The target is an acylphosphatase from Lachnospiraceae: MNKKIRRRFCFKGHVQGVGFRYKTYYLAQKYNVTGWVQNEFDGSVTSEVQGDEVSVDLILQALFNDRYIRIDDMETKALPLEENERGFAMRN

The starting binder is a nanobody (VHH), numbered sequentially along its chain: DVQLVESGGGVVQPGGSLRLSCVASGYTYSIYIMGWYRQAPGKEREKVAHITRNGYTSYADSAKGRFTISRDESKNTVYLQMNSLRPEDTAAYYCRATASYRSGEYWGQGTLVTVSS

The predicted pose of the binder on its target:
């Protein structure tokens, strides 16, 4: 079984107004990942995702491979698991 | 795990050129961004350049027009071509990878670049 992880990502580039949050939400449902995704005032997108390592990686692969999303930089931070988190939220 | 090994550093005259290489090995399928940072004695480590897995590049202002980052995806190798070198480019140059796996961030041990006047 793959290890369950939680990661915070900050995506920079052409990442707002291109369906980023919707795609992340859709992928989270598909791969049973919990967390949230949010537009930031500075034009970046921040997300926290929690799930098995393979599922998190499949989400990143799909985001980087999207025709309209252009990720120019990504910061990542390992976080403690949220024991009772359910679902995936599209915030702001 | 992911391991990064740099090479290509050395001593050059001002105005000279060097090409740095960084080879990634291990679980490299999870690497999304590779790039170069540098640290001069007594200074903070600073970004020089990076390249995403889709080929988008980013450069620090100090590197624009003089340095070129490139990638050989089939070998998991990233290069930094450094032209028109100046004494202020003297630093240890470190390869960095951003990944989804484990720690999410990996660093090489560094390669020294000395530009002597």
């Amino acid at each position: 079984m793959n290890k369950k992880i939680r990661r915070r990502f900050c995506f920079k580039g052409h990442v707002q107004g291109v369906g980023f949050r919707y795609k992340t939400y859709y992928l989270a449902q598909k791969y049973n990942v919990t967390g949230w995704v949010q537009n930031e005032f500075d034009g970046s997108v921040t997300s926290e995702v929690q799930g098995d390592e393979v599922s998190v990686d499949l989400i990143l692969q799909a985001l980087f491979n999207d025709r309209y999303i252009r990720i120019d930089d990504m910061e990542t931070k390992a976080l403690p698991l949220e024991e009772n988190e359910r679902g995936f939220a599209m915030r702001n | 795990d992911v391991q990064l090994v740099e090479s290509g550093g050395g001593v050059v005259q001002p105005g000279g050129s060097l090409r740095l290489s960084c080879v990634a090995s291990g679980y490299t399928y999870s690497i999304y961004i590779m790039g170069w940072y540098r640290q001069a004695p007594g200074k903070e480590r600073e970004k020089v350049a990076h390249i995403t897995r889709n080929g988008y590049t980013s450069y620090a202002d100090s590197a624009k027009g003089r340095f070129t980052i490139s990638r050989d995806e089939s070998k998991n190798t990233v290069y930094l071509q450094m032209n028109s070198l100046r004494p202020e480019d003297t630093a240890a140059y470190y390869c960095r990878a951003t990944a989804s796996y484990r720690s999410g961030e990996y660093w090489g041990q560094g390669t020294l670049v000395t530009v002597s006047s």

All structures and binding effects described here come from computation rather than measurement.

Round 1 introduces S30I in CDR1, N54Q in CDR2 and S103T in CDR3, and the variant's predicted affinity comes out behind that of the starting design. I30 reaches target Q61, T103 meets target V56, D57 and L60, and Q54 retains the hydrogen bond to the backbone of target F64. However, the binder shifts, and its Y32 loses hydrogen bonds to target D57 and contact with M74. These losses may outweigh the added contacts.

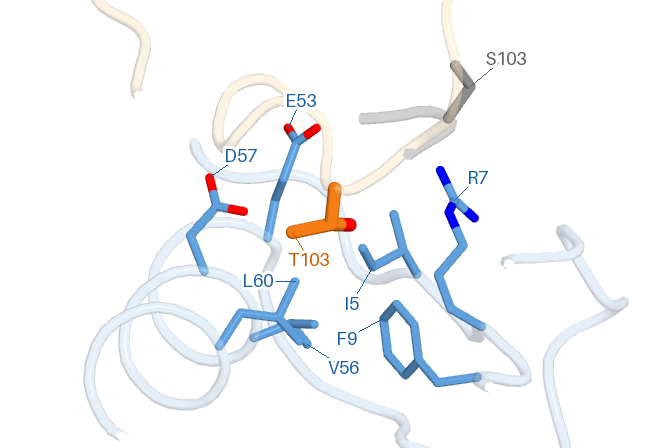
S103T near target R7, V56, D57 and L60, with the old binder laid onto the new pose, the old side chain gray, the new one orange and target residues blue. Here and below, any dashes link polar atoms that lie close in one sampled model; the text follows the consensus of the predictions, so the two can differ.

For round 2, with Y32L, S100M and G104S, the takeaway is that predicted binding deteriorates sharply. No reliable pose emerges, so the new contacts are unknown. In the starting design, Y32 lies against target L60, Q61, F64 and M74, and both Y32 and S100 hydrogen-bond to target D57. Neither leucine nor methionine has a hydroxyl to replace those bonds.

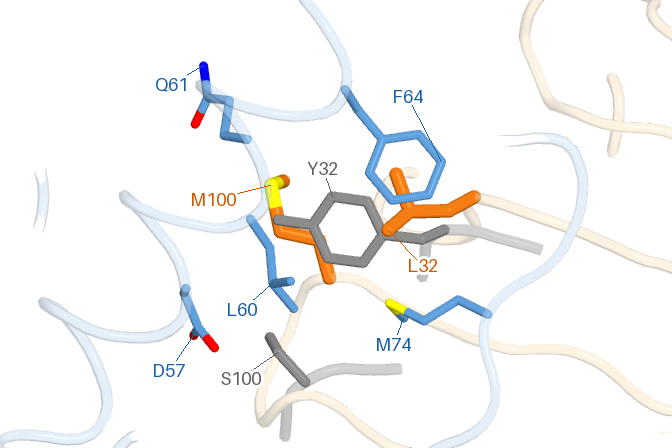
Y32L and S100M with target D57, L60, Q61, F64 and M74.

Round 3 assesses Y27P, Y56S and R102G, and modelled binding is stronger than that of the starting design. In CDR2, S56 trades the tyrosine's contact with target R70 for a hydrogen bond to D72. In CDR3, G102 keeps a backbone hydrogen bond to target R7 and adds one to E53, while the backbone of binder S103 also engages R7. Glycine's flexibility may help the loop settle there. Position 27 makes no lasting contact before or after. This variant becomes the current lead.

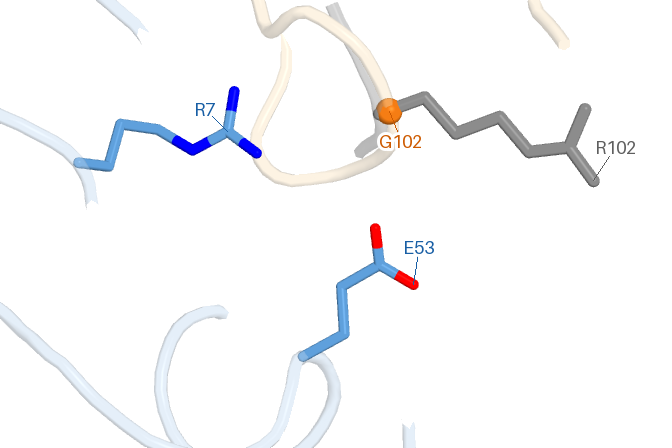
R102G with target R7 and E53.

Round 4 combines A99M, Y101K, G102P and G104M in CDR3, and predicted affinity falls far behind the current lead. Neither methionine finds a stable partner, and K101 touches target E53 but not D57. Proline has no backbone NH, and position 102 loses its bond to E53 while keeping that to R7. The bond from binder S103 to R7 and the salt bridge from binder R96 to target E75 also disappear, suggesting a disturbed loop.

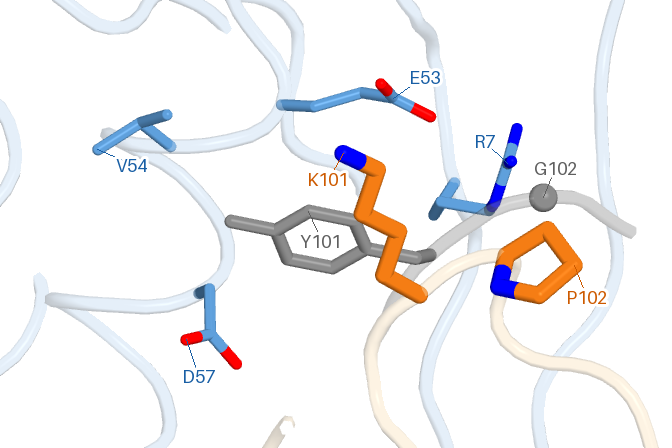
Y101K and G102P with target R7, E53, V54 and D57.

With S56R, T98I and S100A in round 5, computed binding improves. R56 forms a salt bridge with target D72 and rests against R70 despite their like charges. I98 extends the threonine's contact with target T76 along the strand to M74 and E75, as suits a larger hydrophobic side chain. A100 gives up the hydroxyl bond to target D57, but the backbones of A99 and A100 now bond to target R7 in place of S103. All three changes are carried forward.

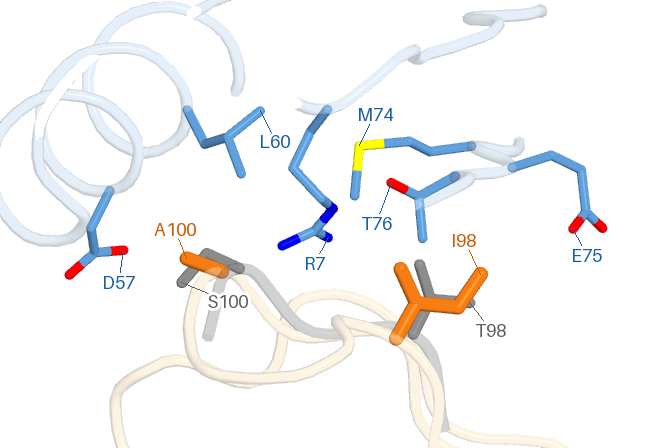
S100A and T98I with target R7, D57, M74, E75 and T76.

Round 6 examines R53V, I98V and A100S, and predicted binding is much weaker than that of the current lead. V53 still touches target F64, and S100 regains the hydrogen bond to D57. The shorter V98, however, keeps only target M74. Binder R96 moves from target E75 to D73 and the M74 backbone, and Y32 loses a bond to the backbone of target Q61. Reduced coverage of the strand is a plausible cause.

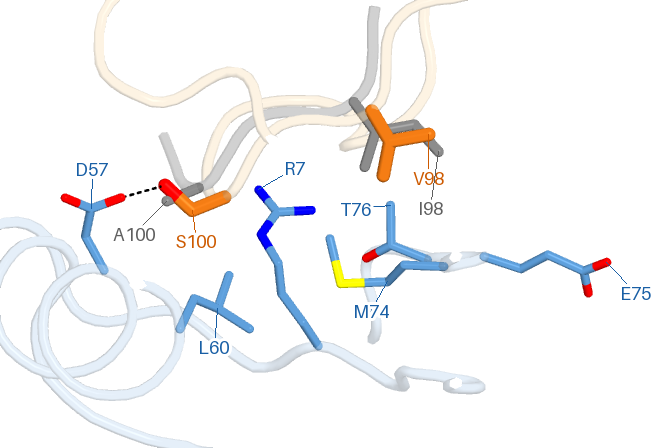
A100S and I98V with target R7, D57, M74, E75 and T76.

In round 7, the variant with I33V, R53V, A99S and Y101F comes out ahead in predicted affinity. F101 adds target V54 to the tyrosine's contacts with E53 and D57, a sensible pairing of nonpolar groups, and framework K47 gains a salt bridge with target E75. V33 keeps target M74 but releases D73, and S99 loses its backbone bond to R7. V53 again touches target F64, so R53V alone is unlikely to explain round 6. This variant is now the current lead.

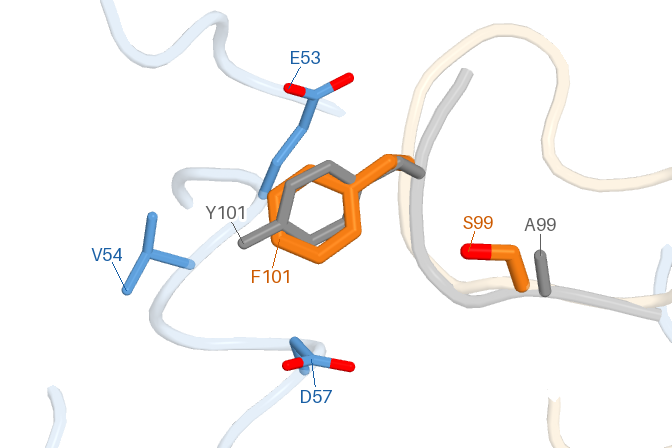
Y101F and A99S with target E53, V54 and D57.

Round 8 brings Y32V, F101L and S103W, and predicted binding deteriorates severely. The complex cannot be placed with confidence. The changes remove the aromatic rings that cover target L60, Q61, F64 and M74 and target E53, V54 and D57, while adding bulk where S103 only grazes target R7 and A78. Any of these could contribute.

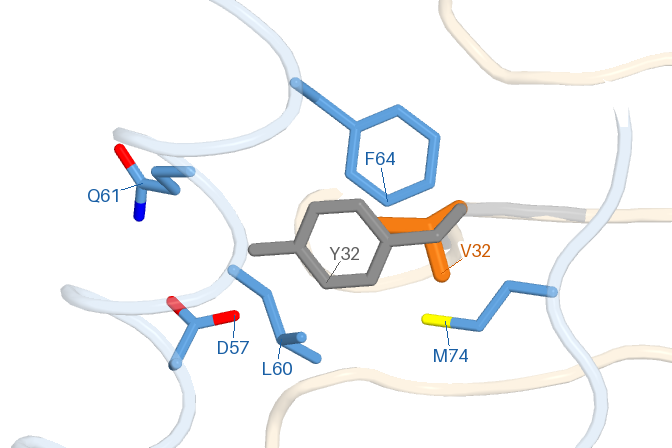
Y32V with target D57, L60, Q61, F64 and M74, the variant laid onto the earlier design's pose.

Round 9 tests V33L, T52H and I98T, whose modelled binding is far weaker than that of the current lead. L33 contacts target D73 instead of M74, T98 loses T76, and H52 remains beside D72. Binder K47 loses its salt bridges to target D73 and E75, although R96 picks up D73. As in round 6, a smaller residue at 98 accompanies a rearrangement of charges along the strand.

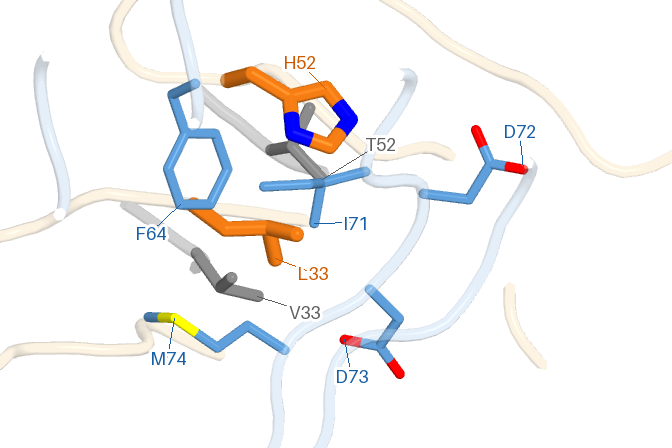
T52H and V33L with target F64, D72, D73 and M74.

The round 10 variant, with T52N, N54M, R56T and G104S, comes out far behind in computed affinity. N52 bonds to the backbone of target I71 and S104 to T76, but M54 cannot make the asparagine's hydrogen bond to the F64 backbone, and neutral T56 forfeits the salt bridge to D72. Binder K47 and R96 both let go of target E75, and K47 approaches the like-charged target K12. The new hydrogen bonds apparently do not compensate.

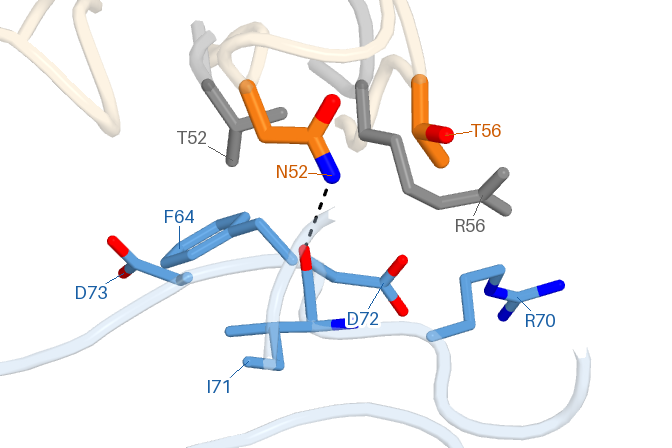
T52N and R56T with target F64, R70, I71 and D72.

For Y32N, V33I, A100S and F101V in round 11, predicted binding deteriorates greatly. N32 retains target F64 and M74 but loses L60 and the hydrogen bonds to D57 and Q61, probably because it is too short. V101 reaches only target E53. Although I33 adds target D73 and S100 bonds to D57, the salt bridges from binder K47 and R56 to target E75 and D72, respectively, are lost.

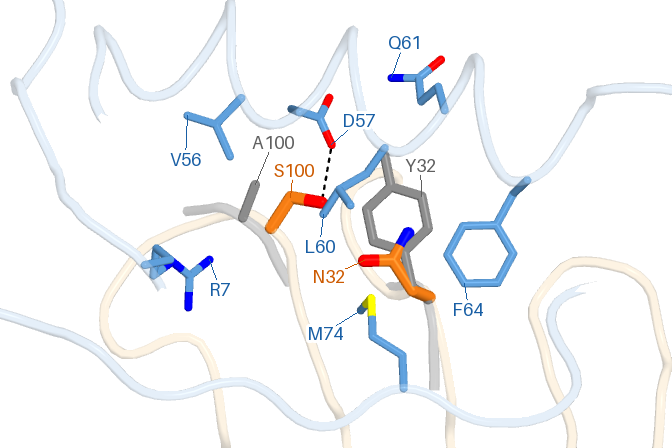
Y32N and A100S with target R7, D57, L60, Q61, F64 and M74.

Round 12 assesses Y32V, I98Q, G102D and G104R, and expected binding is much weaker than that of the current lead. No dependable pose is obtained. Besides removing the tyrosine, the changes put a polar group where I98 meets target M74 and T76, and an acid where G102 bonds to target E53. Repulsion there is possible, but cannot be separated from the other effects.

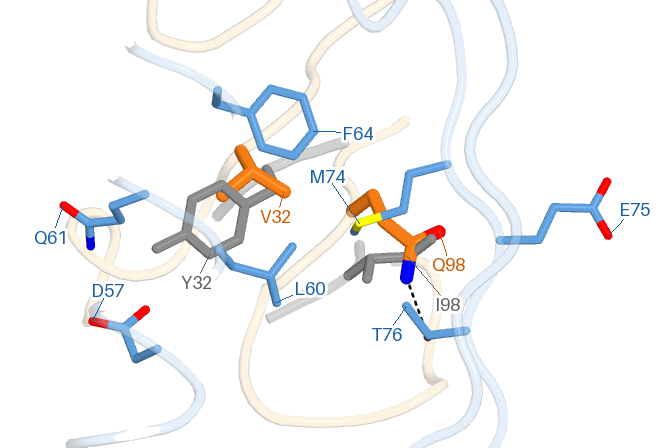
Y32V and I98Q with target D57, L60, F64, M74 and T76.

With Y32N, V53I and I98V in round 13, predicted affinity falls far short of the current lead. I53 preserves contact with target F64, and this time V98 keeps both M74 and T76. N32 touches target L60, F64 and M74 but has none of the tyrosine's hydrogen bonds. Binder K47 and R96 lose target E75, and A100 loses its bond to R7. Simply occupying the site at 32 appears insufficient.

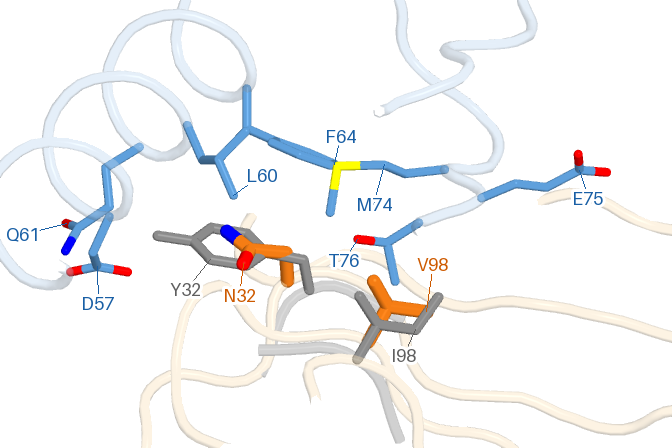
Y32N and I98V with target D57, L60, Q61, F64, M74 and T76.

Round 14 makes Y32N, V33I and A100Y, and computed binding deteriorates. The binder repositions, with N32 limited to target F64 and M74, I33 moving to F64 and D73, and binder K47 losing its salt bridges. Y100 spreads over target F9, E53, D57 and L60 and hydrogen-bonds to D57. It may partly stand in for Y32, which would explain a milder decline than with the earlier Y32N variants.

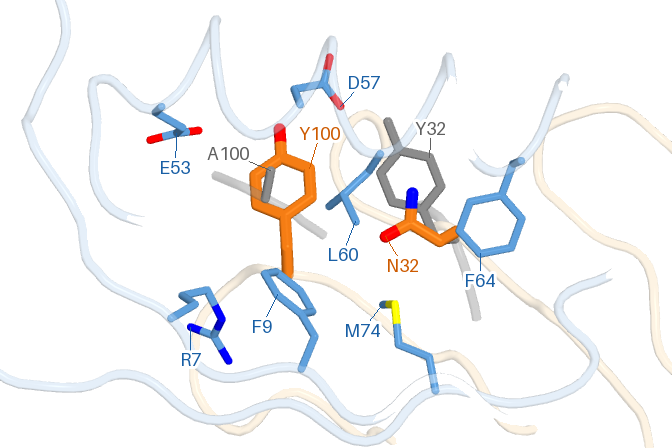
A100Y and Y32N with target R7, F9, E53, D57, L60, F64 and M74.

Round 15 examines S30G, S99G and F101Y, and predicted binding is weaker than that of the current lead. The glycines give up only marginal contacts with target D57 and R7, though they may loosen their loops. Y101 keeps target E53 and makes a backbone hydrogen bond to D57, but loses V54. Together with round 7, this hints that phenylalanine suits the position better than tyrosine.

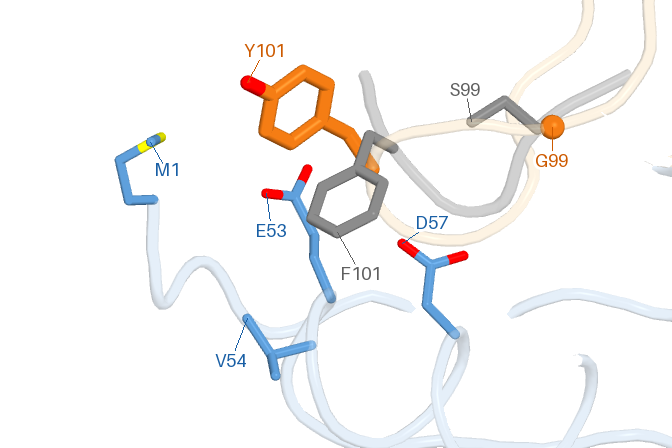
F101Y and S99G with target E53, V54 and D57.

In round 16, the variant with Y32R, V33F and S99Y comes out far behind in modelled affinity. Its placement is too uncertain to assign contacts. Arginine could in principle pair with target D57, but is a poor match for the hydrophobic L60, F64 and M74. The new rings at 33 and 99 may also crowd positions that held small residues.

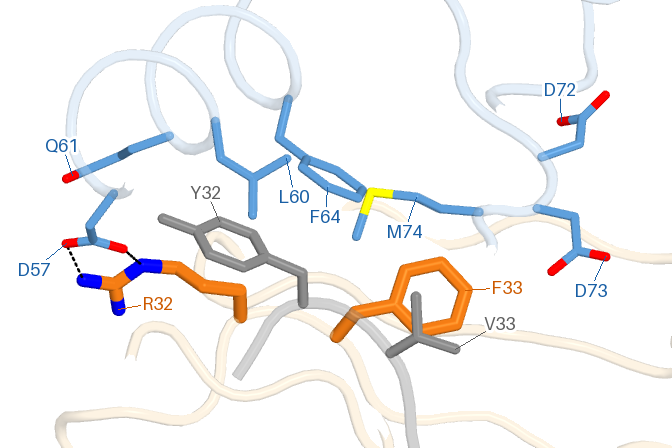
Y32R and V33F with target D57, L60, F64, D73 and M74.

For round 17, with V53K, F101R and G102R, predicted binding deteriorates. R101 forms a salt bridge with target D57 but loses V54, and K53 no longer touches F64. R102 keeps the backbone bonds to target R7 and E53, so these do not strictly require glycine. Binder V33 also loses target M74, and A100 its bond to R7. The added charge pair seems not to repay the lost contacts.

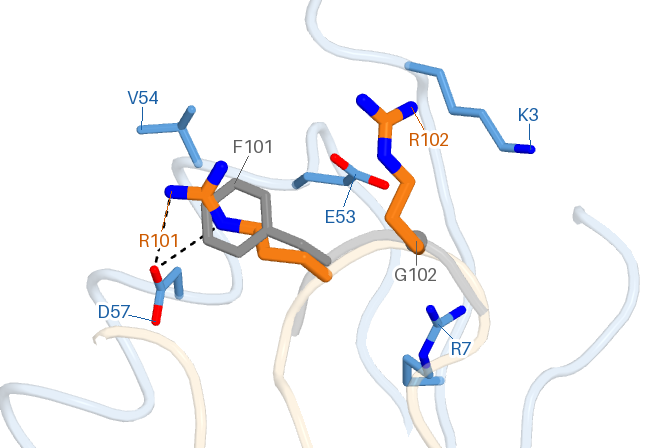
F101R and G102R with target R7, E53, V54 and D57.

Round 18 assesses T52S, R56K and S103A, and computed binding is weaker than that of the current lead. K56 stays against target R70 but bonds to the I69 backbone instead of pairing with D72. S52 also leaves D72, for F64, while position 103 remains peripheral. Losing D72 is the likely cost, and positive charge at 56 does not by itself secure that salt bridge.

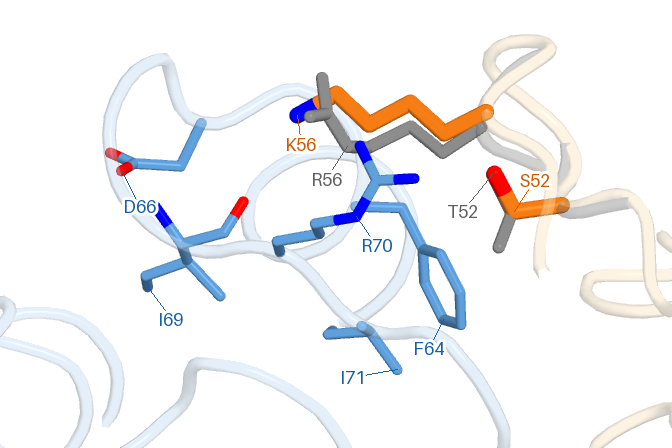
R56K and T52S with target F64, I69, R70 and I71, the old binder laid onto the new pose.

Round 19 combines Y32W, N54P and I98V, and predicted affinity comes out far behind the current lead. W32 covers target L60, Q61, F64 and M74 as tyrosine does, but without the hydrogen bonds to D57 and Q61. P54 loses the bond to the F64 backbone, V98 loses target T76, and binder K47 loses its salt bridges. An aromatic ring at 32 does not appear to be enough in this setting.

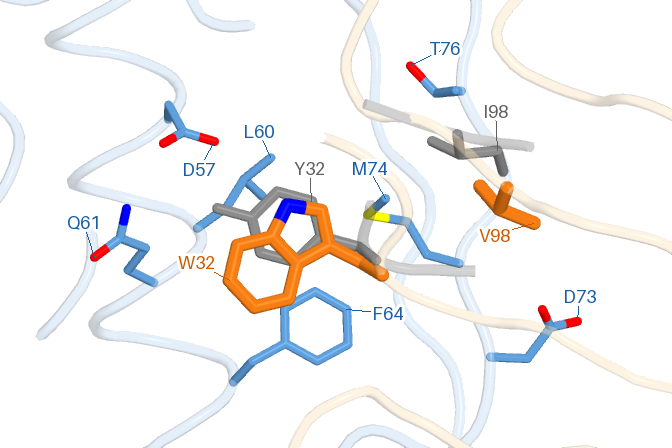
Y32W and I98V with target D57, L60, Q61, F64, M74 and T76.

The best design overall is that of round 7, which is predicted to bind far better than the start and has a confidently modelled interface. It differs from the start by Y27P, I33V, R53V, Y56R, T98I, A99S, S100A, Y101F and R102G.

Its sequence is: DVQLVESGGGVVQPGGSLRLSCVASGPTYSIYVMGWYRQAPGKEREKVAHITVNGRTSYADSAKGRFTISRDESKNTVYLQMNSLRPEDTAAYYCRAISAFGSGEYWGQGTLVTVSS

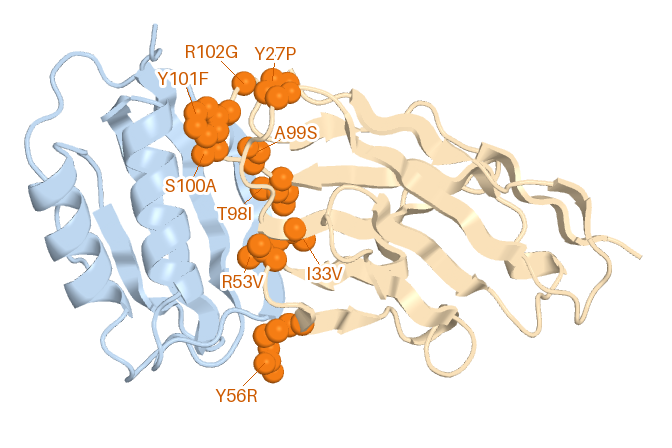
The final complex, with the target pale blue, the binder pale orange and side chains that differ from the start as orange spheres.

Because changes were always made in groups, preferences at single positions remain inferences. The predictions most consistently favor tyrosine at binder position 32, where it covers target L60, Q61, F64 and M74 while hydrogen-bonding to D57 and the Q61 backbone. They also favor isoleucine at 98 against target M74 and T76, phenylalanine at 101 against E53, V54 and D57, and valines at 33 and 53 beside M74 and F64, respectively. Small residues at 100 and 102 suit a CDR3 whose backbone bonds to target R7 and E53.

Along the target's acidic strand, the predictions favor binder H50 and T52 at D72, with R56 pairing with D72, K47 with D73 and E75, and R96 with E75. Binder N54 supplies a hydrogen bond to the backbone of target F64. They disfavor replacing Y32, shortening I98 or making it polar, loading CDR3 with bulky or charged residues, and gaining new contacts at the expense of these hydrogen bonds and salt bridges.